Designing a nanobody against an HTH merR-type domain-containing protein from Gammaproteobacteria

Target sequence: MTHVYRIGEVAARTGCSPESIRHYEKLGLLPPPQRGEQGYRHYDQAALERISFIRHGRNLGLDLHSIQELLALSDHPDTDCSSADDIASRHLAHLEARIAKLQALADELRQVVHQCRGGQSRRLPNHPNAV

Starting nanobody, numbered sequentially along the chain: QVKLQQSGGGLVQPGGSLRLSCAASESISGFNSMGWYRQAPGNQRELVATINSDGSTDYADSVKGRFTISRDNAKNTVYLQMNNLEPGDTAVYYCNLLMGSGFLTLKDYWGQGTQVTVSS

Folding the sequences together gives this model.
Amino acid sequence: MTHVYRIGEVAARTGCSPESIRHYEKLGLLPPPQRGEQGYRHYDQAALERISFIRHGRNLGLDLHSIQELLALSDHPDTDCSSADDIASRHLAHLEARIAKLQALADELRQVVHQCRGGQSRRLPNHPNAV
Amino acid sequence: QVKLQQSGGGLVQPGGSLRLSCAASESISGFNSMGWYRQAPGNQRELVATINSDGSTDYADSVKGRFTISRDNAKNTVYLQMNNLEPGDTAVYYCNLLMGSGFLTLKDYWGQGTQVTVSS
Repeated sequence: MTHVYRIGEVAARTGCSPESIRHYEKLGLLPPPQRGEQGYRHYDQAALERISFIRHGRNLGLDLHSIQELLALSDHPDTDCSSADDIASRHLAHLEARIAKLQALADELRQVVHQCRGGQSRRLPNHPNAV
Repeated sequence: QVKLQQSGGGLVQPGGSLRLSCAASESISGFNSMGWYRQAPGNQRELVATINSDGSTDYADSVKGRFTISRDNAKNTVYLQMNNLEPGDTAVYYCNLLMGSGFLTLKDYWGQGTQVTVSS
């Protein structure tokens, strides 16, 4: 049985305001909304998933063009492998670079937290195997 | 997989307060939302409050100003503070976690339910 959501529940569960959802519809990132008996927008699970993906991609710093490209991979699984590989490879490379930067920052913060805790010794790096 | 353990609830007089808790069994990095639904006898389950990964919140109109959802990230726990309770708030309250499970897939996880009874 297909569950049907109204815009209020979709907004609440995705963190996208109704205004943002309508904006994405206008930009073509979402299909035109289905409407129920009283003209209210209806959303299914696929719409909820798509809206959530857009929200999280934006939170990760992807621009809307990048989000559109990634959604196109899902929308057109019959796309020739060369085009799909190029799109996916570019985004993978960018994501890996961002992960590396975030890991480096996390490592720095971890050292600060470790150093600030009472009763803990900071182990200094050394080069004993300059031996 | 992820298990949601609920606590709190019980019997309270009108105008009283209760606090519900819902703890996830493991880190829930990448979750979309956590929240609370409620179901009174003979009714469908309804959304009460949500908190999203960025901290934004949303409430059903019937509970705005009386209920507050909050999250403790260190404990992977969401709370519902319920003030000025009314007999119409009597229901089983269910914790919900909406979490990504693939490229474009989401999965719901539900707690076991907690009875809240507001009796005059």

All structures and shifts in binding described here come from computation, not measurement.

1. Problem: Binder Asp54, in CDR2, forms a salt bridge with target Arg55. What does valine in its place do? Solution: Predicted binding is reduced, so Asp54 stays. The variant cannot be placed reliably on the target, but losing the charge pair is a likely cause.

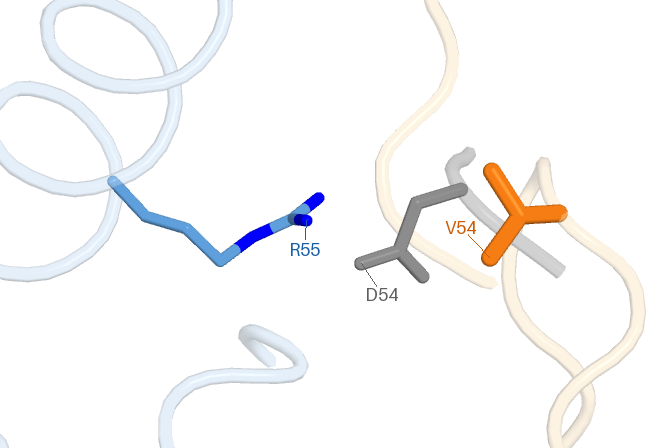
Valine (orange) in place of binder Asp54 (gray), with target Arg55 (blue). Each close-up shows one of several predicted models, with close polar atoms joined by dashes; a bond that most other predictions lack is treated as absent in the text.

2. Problem: Binder Leu98, in CDR3, rests against target Arg13. How does phenylalanine in its place fare? Solution: Predicted affinity falls sharply, and Leu98 is kept. No dependable model of the complex emerges; the ring may be too bulky for the space beside Arg13.

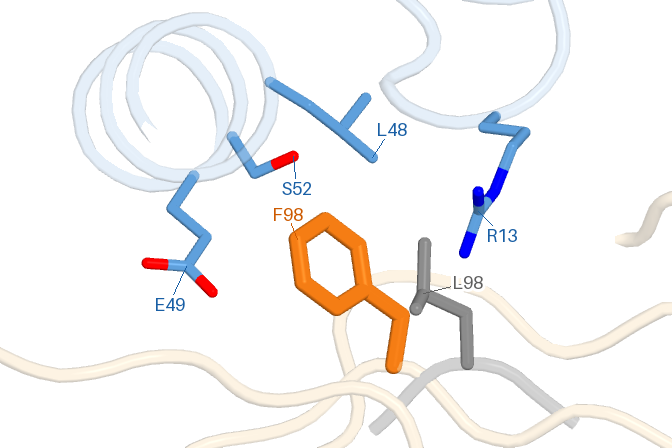
Phenylalanine in place of binder Leu98, with target Arg13, Leu48, Glu49 and Ser52.

3. Problem: In CDR1, binder Asn32 hydrogen-bonds to target Ser52 and His56. What follows from leucine in its place? Solution: Predicted binding is essentially unchanged, and the change is not adopted. Leucine only grazes those residues, which suggests that the hydrogen bonds bring little net benefit.

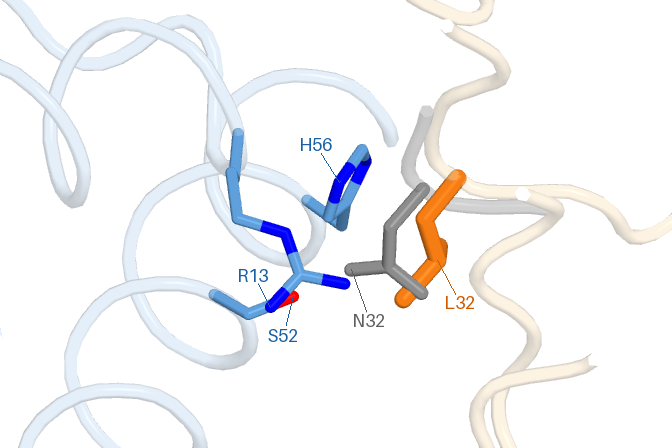
Leucine in place of binder Asn32, with target Arg13, Ser52 and His56.

4. Problem: Binder Asp58, in CDR2, lies against target Ala12. What happens with asparagine in its place? Solution: Predicted affinity rises, making this the best design so far. Asn58 touches Ala12 too, so the contacts do not explain the gain. A neutral amide may be easier than a charge to shield from water.

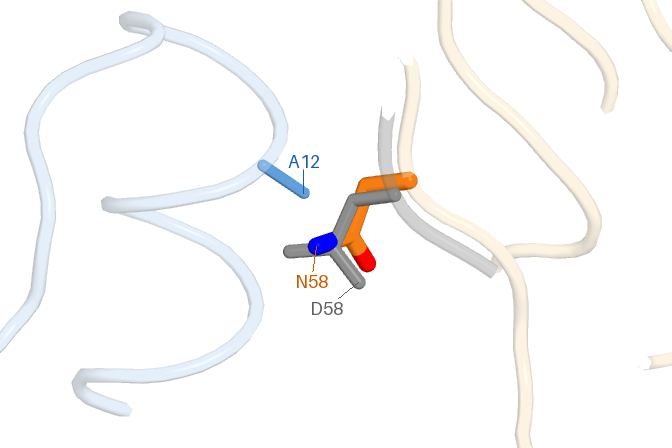
Asparagine in place of binder Asp58, with target Ala12.

5. Problem: Binder Asn52, in CDR2, hydrogen-bonds to the backbone of target Ala12. What does tryptophan in its place do? Solution: Predicted binding is reduced, and Asn52 remains. Tryptophan lies against target Ala12, Thr14 and Gly15, while binder Ser33 and Asn96 lose contacts with target Arg13. Its bulk probably displaces its neighbours.

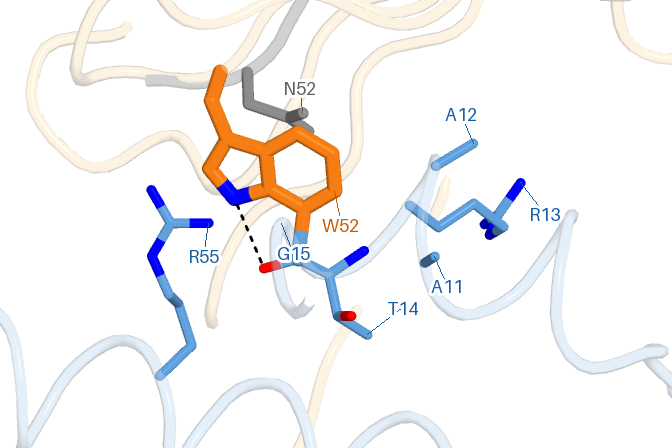
Tryptophan in place of binder Asn52, with target Ala12, Arg13, Thr14 and Gly15.

6. Problem: Binder Gly100, in CDR3, has no consistent contact with the target. What comes of arginine in its place? Solution: Predicted binding is improved, and Arg100 is carried forward. It hydrogen-bonds to the side chain and backbone of target Ser52 and leans on target His56. The gain likely comes from reaching helix surface that glycine cannot.

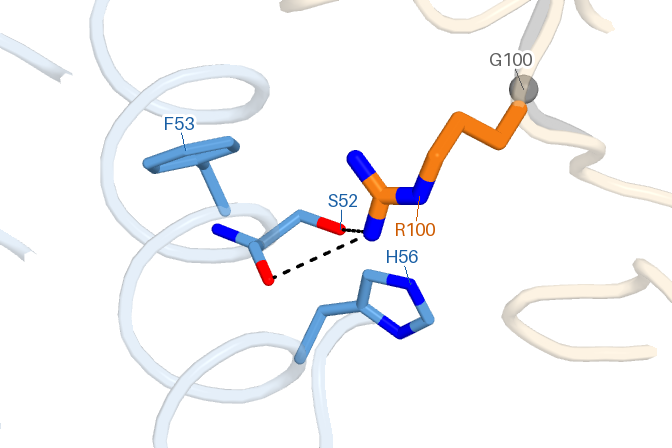
Arginine in place of binder Gly100, with target Ser52, Phe53 and His56.

7. Problem: What about leucine in place of binder Asn52, which bonds to the backbone of target Ala12? Solution: Predicted affinity holds about level, so Asn52 stays. Leucine skims the target from Ala12 to Gly15. The hydrogen bond seems dispensable, pointing to size as tryptophan's difficulty.

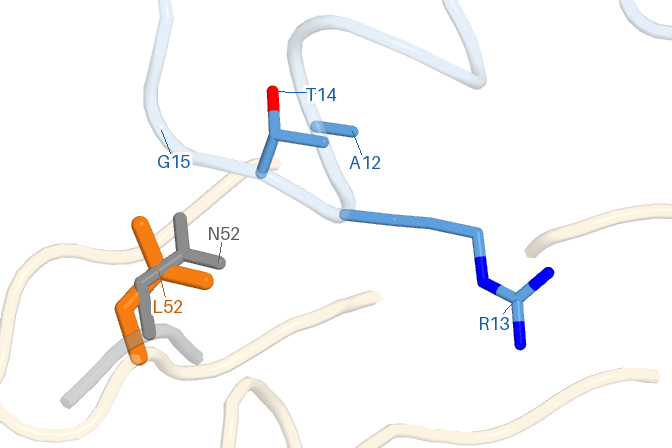
Leucine in place of binder Asn52, with target Ala12 through Gly15.

8. Problem: In the best design so far, binder Asn32 hydrogen-bonds to target Ser52 and the backbone of target Arg13. How does phenylalanine in its place fare? Solution: Predicted affinity falls, and the variant is dropped. The ring meets target His56, while binder Arg100 loses contacts with Ser52 and His56, and binder Leu98 with Arg13. Phenylalanine may compete with Arg100 for room.

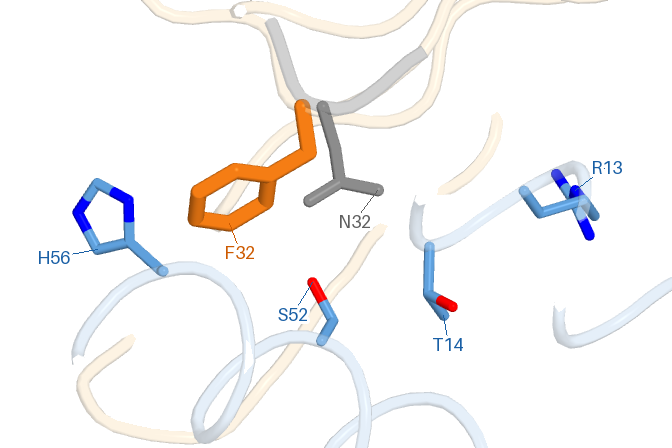
Phenylalanine in place of binder Asn32, with target Arg13, Thr14, Ser52 and His56.

9. Problem: And valine in place of binder Asn32, with its bonds to target Arg13 and Ser52? Solution: Predicted binding is improved, so Val32 joins the best design so far. It only brushes target Arg13, Thr14 and Ser52, which hardly explains the gain. Given the leucine and phenylalanine results, a compact nonpolar side chain may fit most easily.

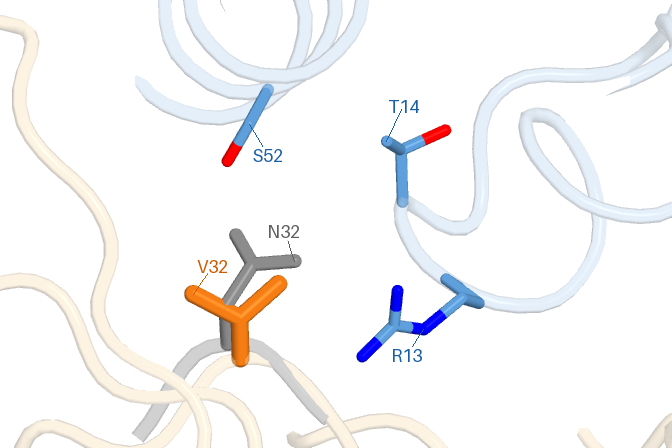
Valine in place of binder Asn32, with target Arg13, Thr14 and Ser52.

10. Problem: Binder Leu106, in CDR3, nestles against target Leu48, Glu49 and Ser52, and its backbone hydrogen-bonds to Glu49. What does lysine in its place do? Solution: Predicted binding is greatly reduced, and Leu106 stays. The modelling finds no trustworthy bound arrangement. Despite the nearby glutamate, this patch of helix probably needs nonpolar packing.

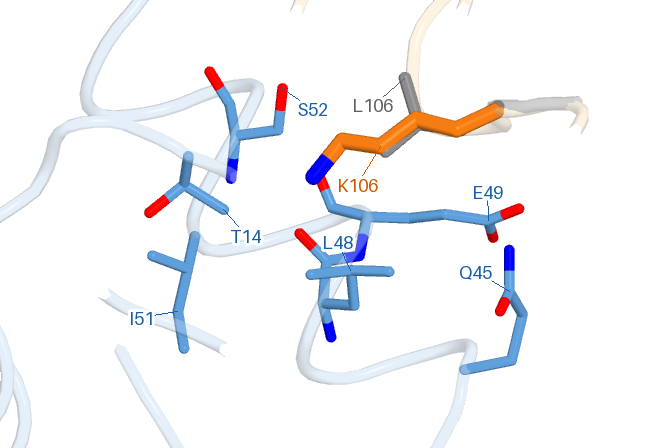
Lysine in place of binder Leu106, overlaid on the earlier design's pose, with target Leu48, Glu49 and Ser52.

11. Problem: Binder Thr50, in CDR2, touches target Ala12 and hydrogen-bonds to its backbone. What happens with aspartate in its place? Solution: Predicted affinity falls steeply, so Thr50 is retained. How the variant would sit is uncertain. Aspartate lacks threonine's hydrogen-bond donor and methyl group, and may bury a charge against the target's backbone.

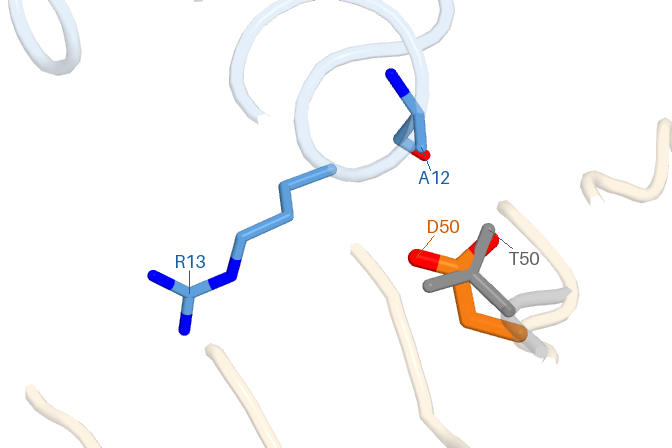
Aspartate in place of binder Thr50, overlaid on the earlier design's pose, with target Ala12 and Arg13.

12. Problem: Binder Asn96, in CDR3, hydrogen-bonds to target Arg13. What follows from phenylalanine in its place? Solution: Predicted binding is about the same, and Asn96 remains. The ring lies against Arg13, perhaps making up for the lost bond. Elsewhere, binder Val32 meets target Thr14, binder Arg100 bonds to target Ser52's backbone, and binder Asn52 switches from target Ala12's backbone to Gly15's.

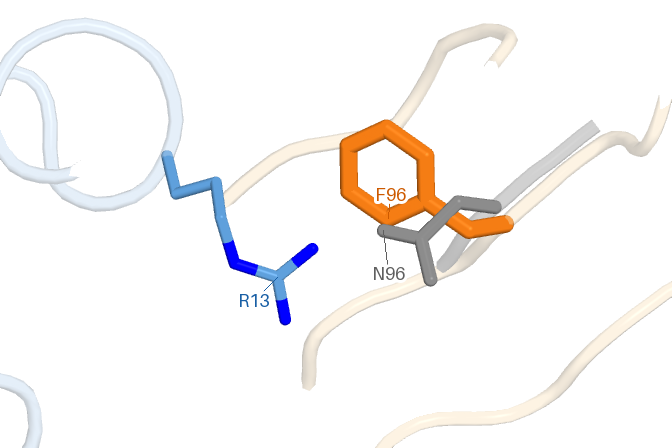
Phenylalanine in place of binder Asn96, with target Arg13.

13. Problem: Binder Asp108, in CDR3, makes a salt bridge with target Arg13. How does tryptophan in its place fare? Solution: Predicted affinity scarcely moves, so Asp108 stays. Tryptophan hydrogen-bonds to target Tyr5 and Gln45 and presses against target Tyr5, Arg13 and Leu48. Binder Ser33 and Leu47 gain contacts with Arg13, while binder Asn52 loses its bond to target Ala12. Gains and losses appear to cancel.

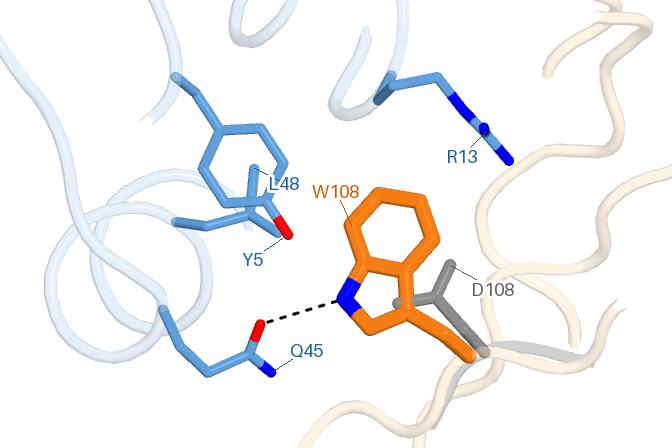
Tryptophan in place of binder Asp108, with target Tyr5, Arg13, Gln45 and Leu48.

14. Problem: Binder Leu104, in CDR3, sits against target Phe53, Leu71 and Ser74. What does methionine in its place do? Solution: The change leaves predicted binding much as it was and is set aside. Methionine keeps those contacts and adds target Arg50, so either nonpolar chain seems to serve.

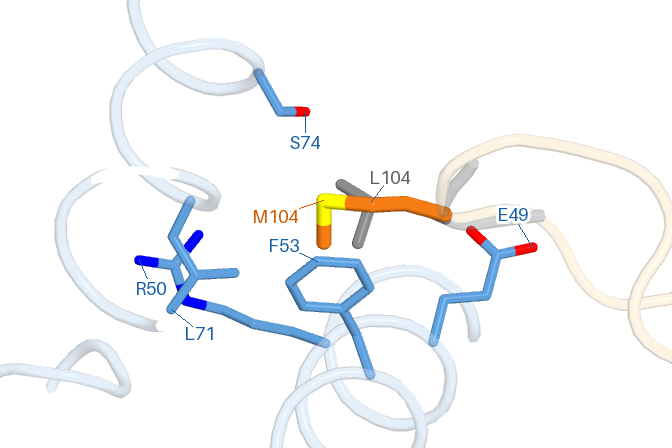
Methionine in place of binder Leu104, with target Arg50, Phe53, Leu71 and Ser74.

15. Problem: Next door, binder Phe103 contacts target Phe53, Leu70 and Ser74. What comes of valine in its place? Solution: Predicted binding is roughly unchanged, and Phe103 is kept. Valine reaches only Phe53, suggesting that the ring's other contacts add little.

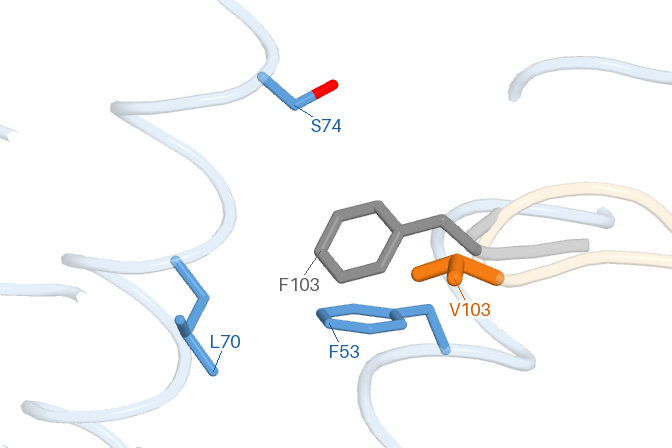
Valine in place of binder Phe103, with target Phe53, Leu70 and Ser74.

16. Problem: What happens with aspartate in place of binder Leu98, which rests on target Arg13? Solution: Predicted affinity falls, so Leu98 stays. Aspartate forms a salt bridge with Arg13, but binder Tyr37 and Asn96 lose their hydrogen bonds to that arginine, and binder Leu47 leaves target Glu9. The new charge apparently disrupts more than it adds.

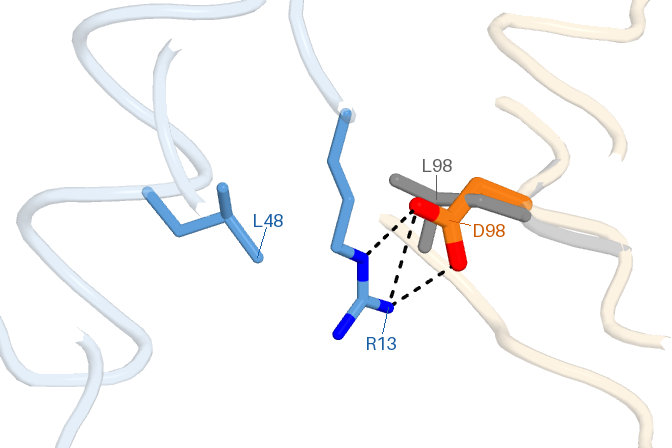
Aspartate in place of binder Leu98, with target Arg13 and Leu48.

17. Problem: Binder Leu106 spans target Leu48, Glu49 and Ser52. How does asparagine in its place fare? Solution: With predicted binding reduced, the variant is dropped. Asparagine still touches Glu49 and keeps the backbone hydrogen bond to it, but loses Leu48 and Ser52, again implying that nonpolar packing matters.

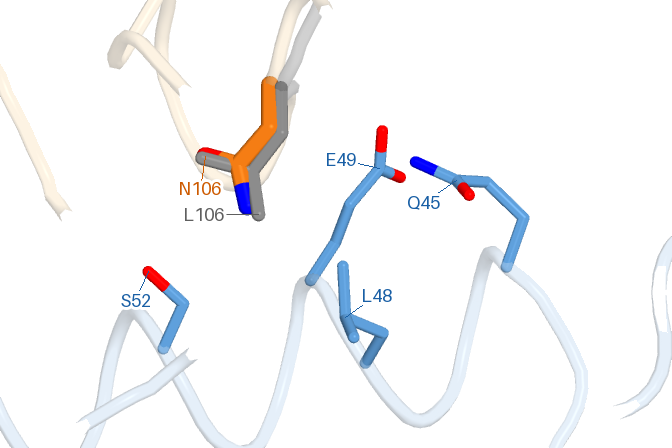
Asparagine in place of binder Leu106, with target Leu48, Glu49 and Ser52.

18. Problem: What about proline in place of binder Leu106, which lies along that same helix and bonds through its backbone to target Glu49? Solution: There is a large fall in predicted affinity, and Leu106 remains. No reliable complex is obtained. Proline has no backbone NH to donate and may also distort the loop.

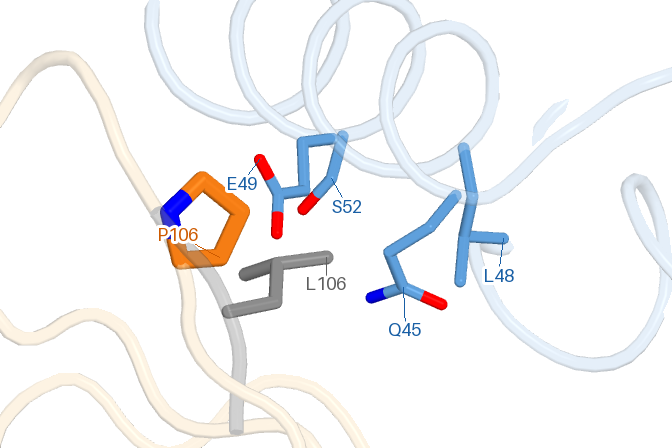
Proline in place of binder Leu106, with target Leu48, Glu49 and Ser52.

The best design overall carries valine in place of Asn32, asparagine in place of Asp58 and arginine in place of Gly100. Its predicted binding is greatly improved over the start, and its interface is modelled with moderate confidence.

Final sequence: QVKLQQSGGGLVQPGGSLRLSCAASESISGFVSMGWYRQAPGNQRELVATINSDGSTNYADSVKGRFTISRDNAKNTVYLQMNNLEPGDTAVYYCNLLMRSGFLTLKDYWGQGTQVTVSS

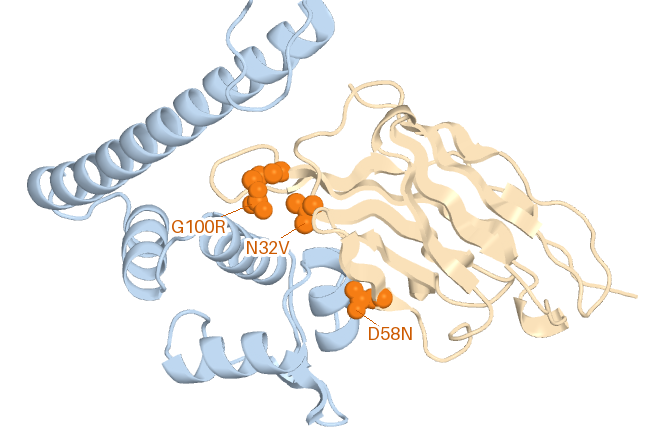
The final complex, with the target pale blue, the binder pale orange and the changed side chains as orange spheres.

The predictions favor a binder that surrounds target Ala12 and Arg13 and lays CDR3 along the target helix from Leu48 to His56. On the binder, the interface appears to depend most on medium-sized nonpolar side chains at Leu98 and Leu106, a small hydrogen-bond donor at Thr50, and an acid at Asp54 facing target Arg55. Compact Val32, neutral Asn58 and long, hydrogen-bonding Arg100 are also favored. Binder positions 96, 103, 104 and 108 each tolerate the one alternative tried, though extra contacts alone bring no predicted gain.

The changes to avoid in the binder, by these predictions, are aromatic rings at 32, 52 and 98, aspartate at 50 and 98, valine at 54, and lysine, asparagine or proline at 106.